# Side-chain replacements in an antibody Fv directed at a DUF1816 protein

The target was a DUF1816 domain-containing protein from Pleurocapsales, possibly represented by only one of its domains. Its site comprised a helical stretch and neighbouring strands and loops.

Target sequence: MMTIDRSSDSSIDGKYWWVEIVTANPQCIYYFGPFQSSQEAQTMGPGYIEDLQAEGAKEIQASIKYCNPKQLTIFEGESC

Starting Fv: VH: EVQLVESGPALVKPTQTLTLTCSFSGFSLSEKGVSLSWIRQPPGKALEWLALIRHNPDSDYITYSSSLKTRLTISKDTSKSQVVLTMTNMDPVDTATYYCARVRRLPGVGGIAFDLWGRGTLVTVSS VL: QPVLTQPPSASGTPGQRVTISCSGSSSNIGRRAVSWYQQVPGTAPKLLIYGNNNRPSGVPDRFSGSKSATSASLAISGLQSEDEADYYCAARDSSLPGGWVFGGGTKLTVL

Here is the predicted structure of the unmutated complex.
């Protein structure tokens, strides 16, 4: 029998720290994580930005969020 | 159905140029965040990353191992579903199994990894 | 010289828990995600862990990954004889734009 101990996650309502990145061309919202602290998310953020830049994403805006995203990639236009 | 197959000579003489082809099927380099990469492994030794190519609408994204950059060229032919690696001035120390691998951002967590590997092709460099 | 340092060997008996370390720097493991690869002798590597601690479909849950500061660890619980293989860590390295670095590999022996 396998059990999952959610109390050890240190989260409230399943929330964790994420790097949220919003782009244009394609128009997308990405969530990278989860992380246990905002500091860890901050440290990892630049690497995700670098990867999206290498994929040709435009107007990259990143922020640190404490949330529980339902989808880890959300597109507003044609494709993500 | 998704696969990568490496092809090229099994034997190359020192100073010659090696040309390796990776033929892939079941996916397209036009898919977002998908790259192909070459990695080699000398017999009994560790994996060594060589090069990576990704298709972008404006221009291809290409990177090389810094130590081997002057000897490597990677290119693609999207219409043939192929990626080609050229390595100049081969030497016996370049004897290795050469792998083609797909690199992509995996769903759910944003981790980029080598998620699909070809079987590899052994290239022996000997006079 | 590999940029990421792994012990050259590790061993355990069936049922035990074994860990394999991967030591890097602030330019790779410290700010980029770690992935792990299993290579059974004579075969191509296979992705085992990505994004520090995530398993792709088909990888048993007795394999787990973790990261702290500039080091990463692969843990194998309930060790089985088929786990005998070489294990490699890998990461992007921000000092090498677009570049990848692999660990030197760890040969795991199941006694």
């Amino acid at each position: 029998m396998m059990t999952i101990d959610r109390s050890s996650d240190s989260s409230i309502d399943g929330k964790y720290w994420w790097v949220e990145i919003v782009t244009a061309n394609p128009q997308c919202i990405y969530y990278f994580g989860p992380f246990q602290s905002s500091q860890e998310a901050q440290t990892m953020g630049p690497g995700y930005i670098e990867d999206l830049q290498a994929e040709g994403a435009k107007e990259i805006q990143a922020s640190i969020k404490y949330c529980n995203p339902k989808q880890l990639t959300i597109f507003e236009g044609e494709s993500c | 159905e998704v696969q990568l197959v490496e092809s090229g000579p099994a034997l190359v003489k020192p100073t010659q140029t090696l040309t390796l082809t990776c033929s892939f099927s079941g996916f397209s380099l036009s898919e977002k965040g998908v790259s192909l990469s070459w990695i080699r492994q000398p017999p009994g030794k560790a994996l060594e990353w060589l090069a990576l190519i990704r298709h972008n609408p404006d221009s291809d994204y290409i990177t090389y191992s810094s130590s081997l950059k002057t000897r490597l060229t990677i290119s693609k032919d999207t219409s043939k579903s192929q990626v080609v690696l050229t390595m100049t001035n081969m030497d016996p120390v370049d004897t290795a199994t050469y792998y083609c691998a797909r690199v992509r951002r995996l769903p759910g967590v944003g981790g980029i990894a080598f998620d699909l590997w070809g079987r590899g092709t052994l290239v022996t460099v000997s006079s | 010289q590999p940029v990421l340092t792994q012990p050259p060997s590790a061993s355990g008996t069936p049922g035990q828990r074994v860990t394999i370390s991967c030591s890097g720097s602030s330019s790779n493991i410290g700010r980029r995600a770690v992935s792990w690869y299993q290579q059974v002798p004579g075969t191509a590597p296979k992705l085992l862990i990505y994004g520090n601690n995530n398993r792709p479909s088909g990888v048993p849950d007795r394999f787990s990954g973790s990261k702290s500061a500039t080091s990463a660890s692969l843990a194998i619980s309930g060790l089985q004889s088929e786990d005998e293989a070489d294990y490699y860590c890998a990461a992007r390295d921000s000092s090498l734009p677009g570049g990848w670095v692999f660990g030197g590999g760890t040969k795991l022996t199941v006694l």

All structures and binding outcomes were computed, not measured. Binder residues carry H: (heavy chain) or L: (light chain), target residues have no prefix, and numbering is sequential along each chain.

## L:A33P

Evaluation of L:A33P suggested essentially unchanged binding. In CDR-L1, alanine had grazed M44, whereas proline rested against M44 and Y48. The added contact brought no evident advantage, and the starting design remained the incumbent, the best design so far.

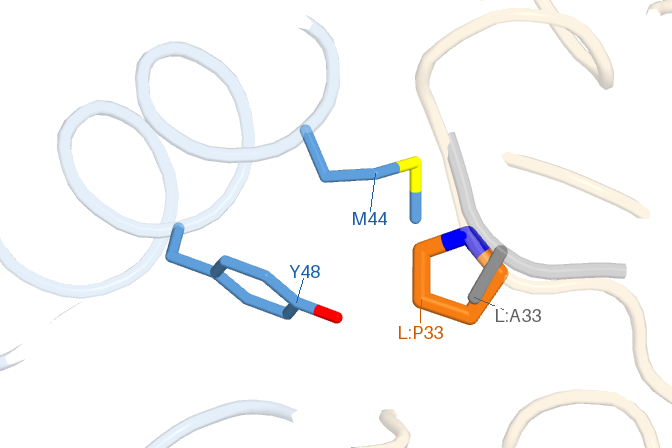
L:A33P beside M44 and Y48, with the old side chain gray, the new one orange and target residues blue. In every panel, a dashed line is a polar contact in that particular model; the text counts only contacts that most of the models share.

## L:R32Y

The L:R32Y replacement greatly decreased predicted affinity. This CDR-L1 arginine had lain against G47, hydrogen-bonded to its backbone and formed salt bridges with E50 and D51. The mutant could not be placed reliably, plausibly because neutral tyrosine cannot balance those acidic groups.

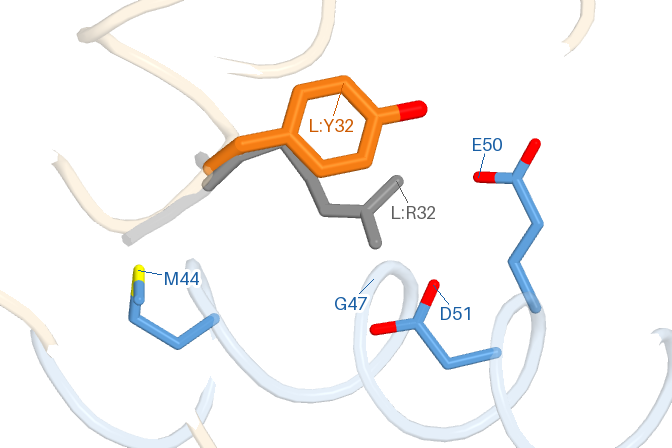
L:R32Y laid onto the earlier pose, with M44, G47, E50 and D51.

## H:R54Y, H:R105H and L:R31W

Bearing H:R54Y, H:R105H and L:R31W, the Fv was predicted to bind far less strongly. H:R54 in CDR-H2 had contacted E55 and hydrogen-bonded to the A54 backbone, H:R105 in CDR-H3 had paired with E55, and L:R31 in CDR-L1 had skimmed T43 and M44. No dependable pose emerged. Lost positive charge was a possible cause, although no single replacement could be blamed.

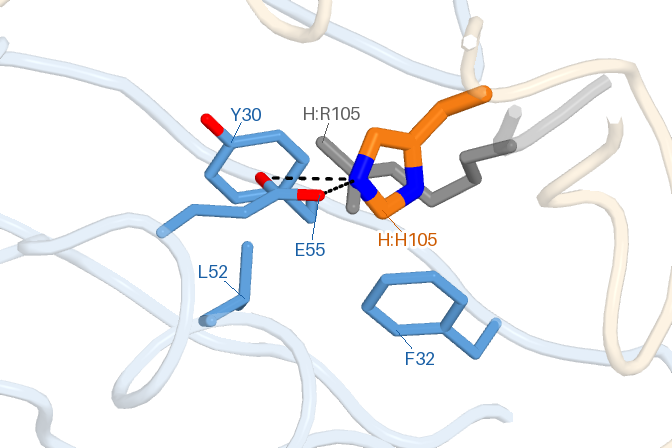
H:R105H with Y30, F32, L52 and E55.

## H:Y61V

The model suggested that H:Y61V left affinity lower than before. The CDR-H2 tyrosine had packed against A54, which the shorter valine scarcely reached. H:N56 also lost its hydrogen bond to the A54 backbone, so the ring may have helped seat the loop.

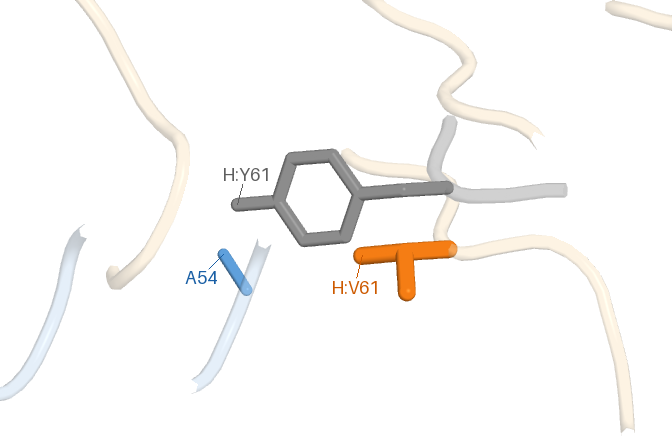
H:Y61V beside A54.

## L:R31N

The predicted outcome of L:R31N was a loss of binding. Arginine and asparagine both made only marginal contact with T43 and M44, so the contacts offered no explanation. Weaker long-range attraction to the acidic site was one possibility.

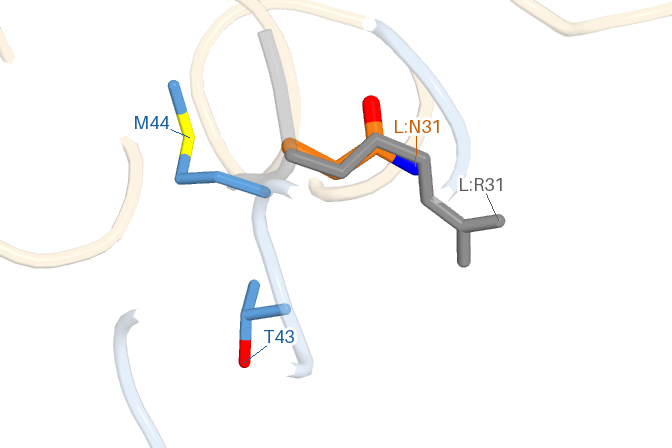
L:R31N with T43 and M44.

## H:Y61L

Computed against the incumbent, H:Y61L was unfavorable for binding. Leucine, like valine, merely brushed A54, suggesting that a branched aliphatic group covered this small residue less well than a flat ring.

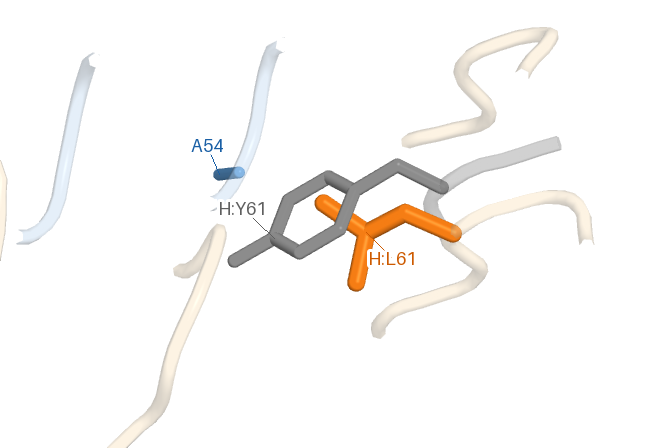
H:Y61L beside A54.

## H:K32R, H:Y61F and H:I112L

Evaluation of H:K32R, H:Y61F and H:I112L together suggested better binding, and this mutant became the incumbent. In CDR-H1, lysine had lain against S79 and C80; arginine contacted P26 and C80, hydrogen-bonded to the E55 backbone and formed a salt bridge with E78. H:F61 preserved the packing against A54, and H:L112 in CDR-H3 that against D51. Arginine's broader hydrogen-bonding group may have helped, but its contribution was not isolated.

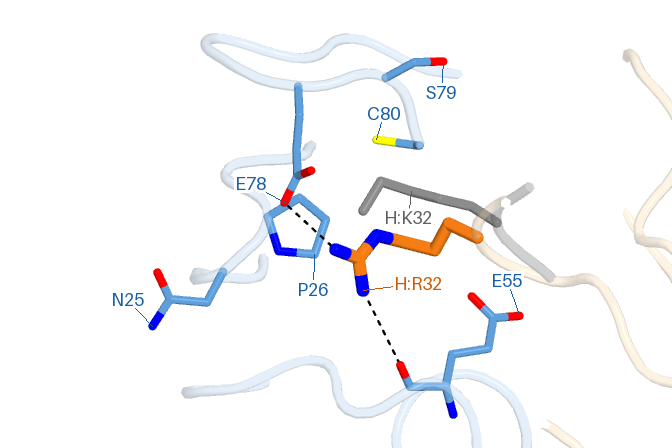
H:K32R with P26, E55, E78, S79 and C80.

## H:V109N

The H:V109N replacement increased predicted affinity and was carried forward. This CDR-H3 valine had lightly touched F32, G33 and L72, whereas asparagine grazed only F32. Elsewhere, L:P97 gained packing against E50. The local contacts did not explain the gain, although an amide might suit a loosely packed position better than a hydrophobic group.

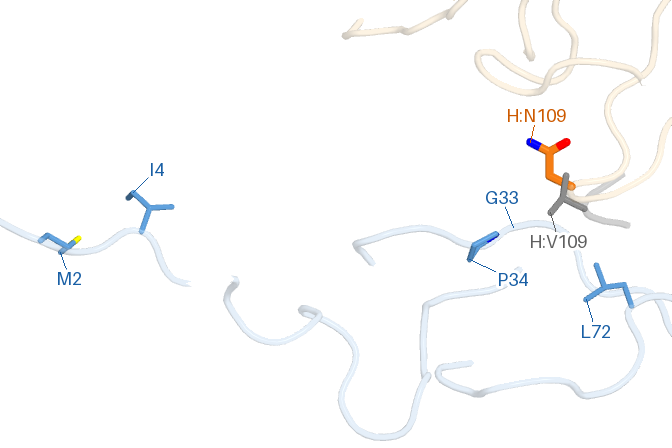
H:V109N with G33, P34 and L72.

## H:F61Q, H:L112F and L:G98L

With H:F61Q, H:L112F and L:G98L, the Fv was expected to bind less strongly. Glutamine gave up most of the ring's contact with A54, while H:F112 still lay against D51. In CDR-L3, L:L98 packed against A54 but lacked the backbone hydrogen bond that glycine had made to E50. Contacts of H:R32 with C80, H:R54 with E55 and L:R92 with E50 also disappeared, leaving several possible causes.

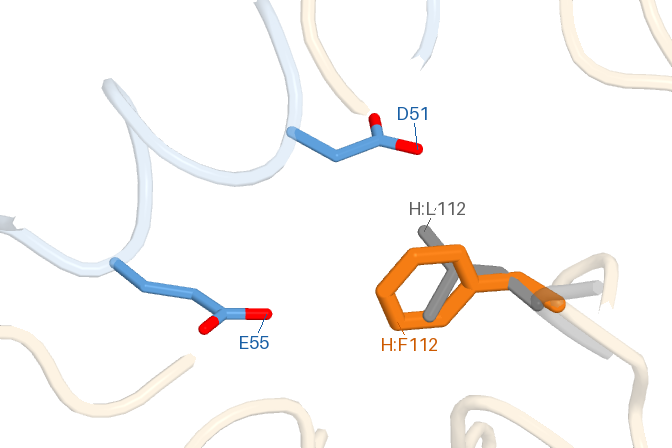
H:L112F with D51 and E55.

## H:N56W

The model placed the affinity of H:N56W far below the incumbent's. The CDR-H2 asparagine had hydrogen-bonded to the A54 backbone and packed against E55; tryptophan only skimmed P26 and E55. The pose shifted, and despite new hydrogen bonds from H:R54 and H:N109, it lost the H:D58–K58 and L:R92–E50 salt bridges and the L:P97–E50 contact. The indole was probably too bulky for this close approach to the backbone.

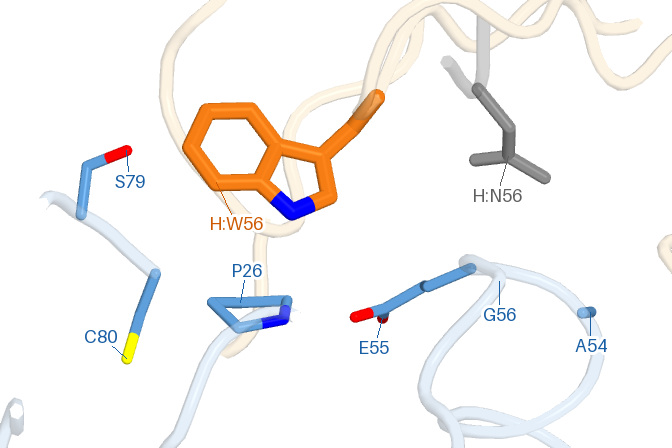
H:N56W with P26, A54, E55 and G56.

## H:N56L, H:F61L and H:R105K

The predicted outcome of H:N56L, H:F61L and H:R105K was a large loss of binding. H:L56 still met E55, but its side chain could not hydrogen-bond to A54. H:L61 retained packing against A54, and H:K105 the salt bridge with E55. The H:D58–K58 pair was lost, as were the contacts of L:R92 and L:P97 with E50. The missing amide was a plausible, unproven contributor.

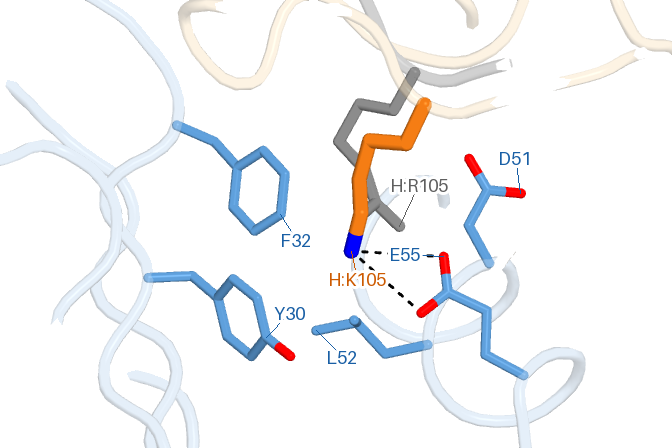
H:R105K with Y30, F32, D51, L52 and E55.

## H:N56K, H:R105H and H:L112K

Computed against the incumbent, H:N56K, H:R105H and H:L112K were together strongly unfavorable. H:K56 hardly reached A54, losing the backbone hydrogen bond, and H:H105 offered E55 a hydrogen bond in place of a salt bridge. H:K112 traded packing against D51 for a salt bridge with E55. The same contacts with K58 and E50 were lost again, suggesting that placement mattered more than simply supplying positive charge.

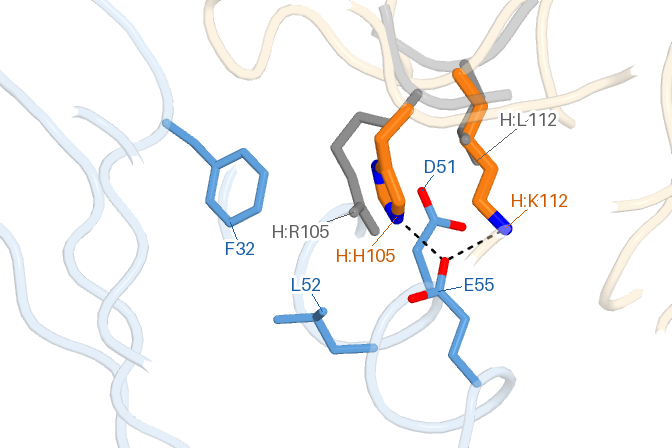
H:R105H and H:L112K with F32, D51, L52 and E55.

## H:R105F

Evaluation of H:R105F suggested much poorer binding. Phenylalanine packed among F32, D51, L52 and E55 but forfeited the salt bridge with E55. The Fv moved, bringing H:N109 to G33 and Y48 while L:R92, L:P97 and L:G98 lost their contacts with E50. Extra packing apparently could not replace the charge pair.

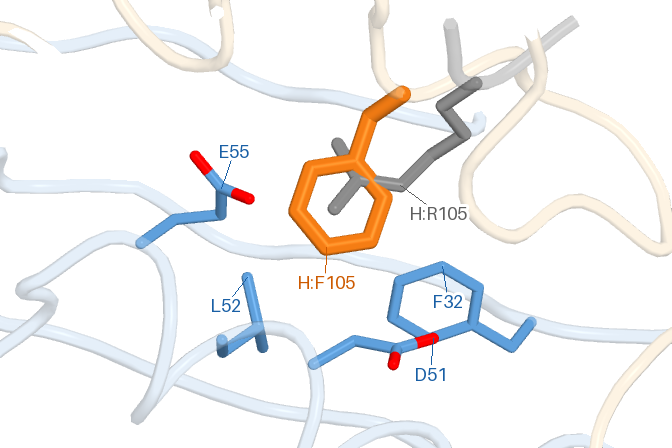
H:R105F with F32, D51, L52 and E55.

## H:G33D, H:R54W and L:R92F

Together, H:G33D, H:R54W and L:R92F sharply decreased predicted affinity. H:G33 in CDR-H1 had grazed E55, H:R54 had packed against it, and L:R92 in CDR-L3 had formed salt bridges with E50 and D51. The mutant's pose was uncertain. Repulsion between aspartate and E55, the bulk of tryptophan and the lost salt bridges could each have contributed.

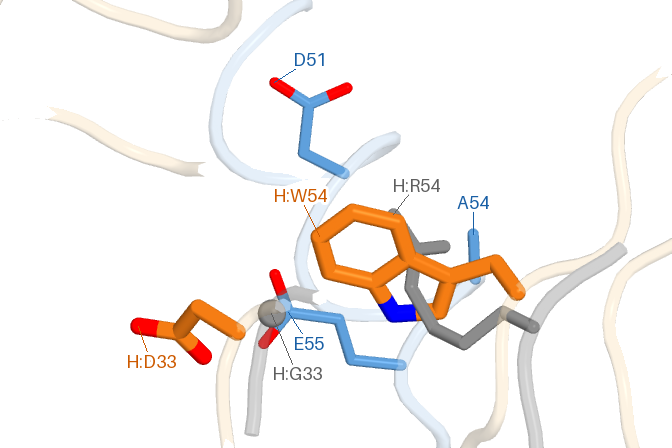
H:G33D and H:R54W laid onto the earlier pose, with D51, A54 and E55.

## H:N109F

Bearing H:N109F, the Fv was predicted to bind less strongly. Where asparagine had only brushed F32, phenylalanine packed against G33, F35 and M44, and its backbone hydrogen-bonded to G33 and Y48. These richer contacts did not explain the decline, although asparagine had now outperformed both hydrophobic residues seen here.

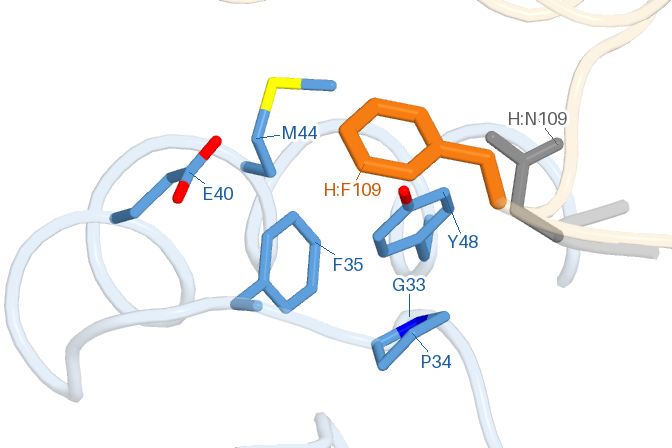
H:N109F with G33, F35, M44 and Y48.

## H:R54L

The model suggested that H:R54L left affinity higher than before, and the replacement was retained. In the incumbent, arginine had merely rested against E55, without its original hydrogen bond; leucine covered both A54 and E55. H:R105 gained contact with F32, while L:R92 lost its salt bridge with E50. A compact nonpolar side chain probably suited a position whose role had become packing.

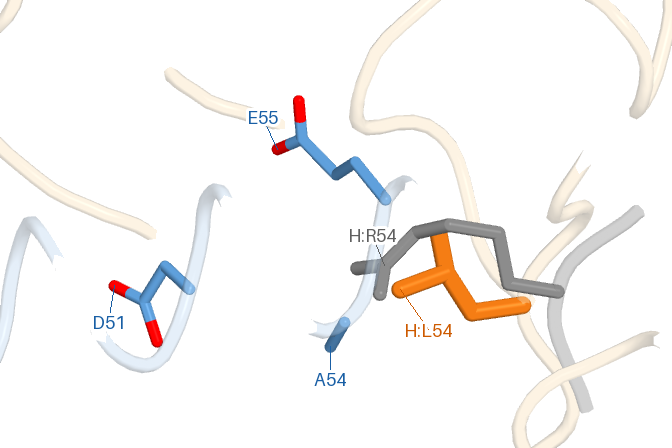
H:R54L with D51, A54 and E55.

## The resulting design and the target's preferences

The best design combined H:K32R, H:R54L, H:Y61F, H:V109N and H:I112L. It was predicted to bind far better than the starting Fv, with a confidently modelled interface.

Final Fv: VH: EVQLVESGPALVKPTQTLTLTCSFSGFSLSERGVSLSWIRQPPGKALEWLALILHNPDSDFITYSSSLKTRLTISKDTSKSQVVLTMTNMDPVDTATYYCARVRRLPGNGGLAFDLWGRGTLVTVSS VL: QPVLTQPPSASGTPGQRVTISCSGSSSNIGRRAVSWYQQVPGTAPKLLIYGNNNRPSGVPDRFSGSKSATSASLAISGLQSEDEADYYCAARDSSLPGGWVFGGGTKLTVL

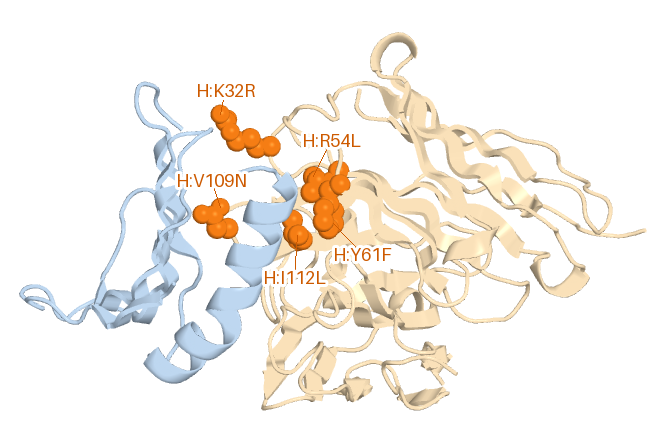
The final complex, with the target pale blue, the binder pale orange and side chains differing from the start as orange spheres.

The predictions favored arginines facing the acidic helix: H:R105 at E55, L:R32 at E50 and D51, and L:R92 at D51, although the last was never replaced alone. Around A54 they favored leucine at H:54, a small hydrogen-bonding amide at H:56 and an aromatic ring at H:61.

At H:109 they preferred asparagine, which in the final model packed against F32 and L72 and hydrogen-bonded to T73 and the backbones of Y31 and L72. Supporting contacts, not individually tested, joined H:L112 to D51, H:D58 to K58, L:S94 to E50, and H:R32, by then, only to P26.

The predictions disfavored aromatics in place of the salt-bridging arginines, bulk at H:56, aliphatic residues at H:61, hydrophobic residues at H:109 and asparagine at L:31. Overall, they favored preserving the central charge pairs and a close fit around A54 over simply adding contacts.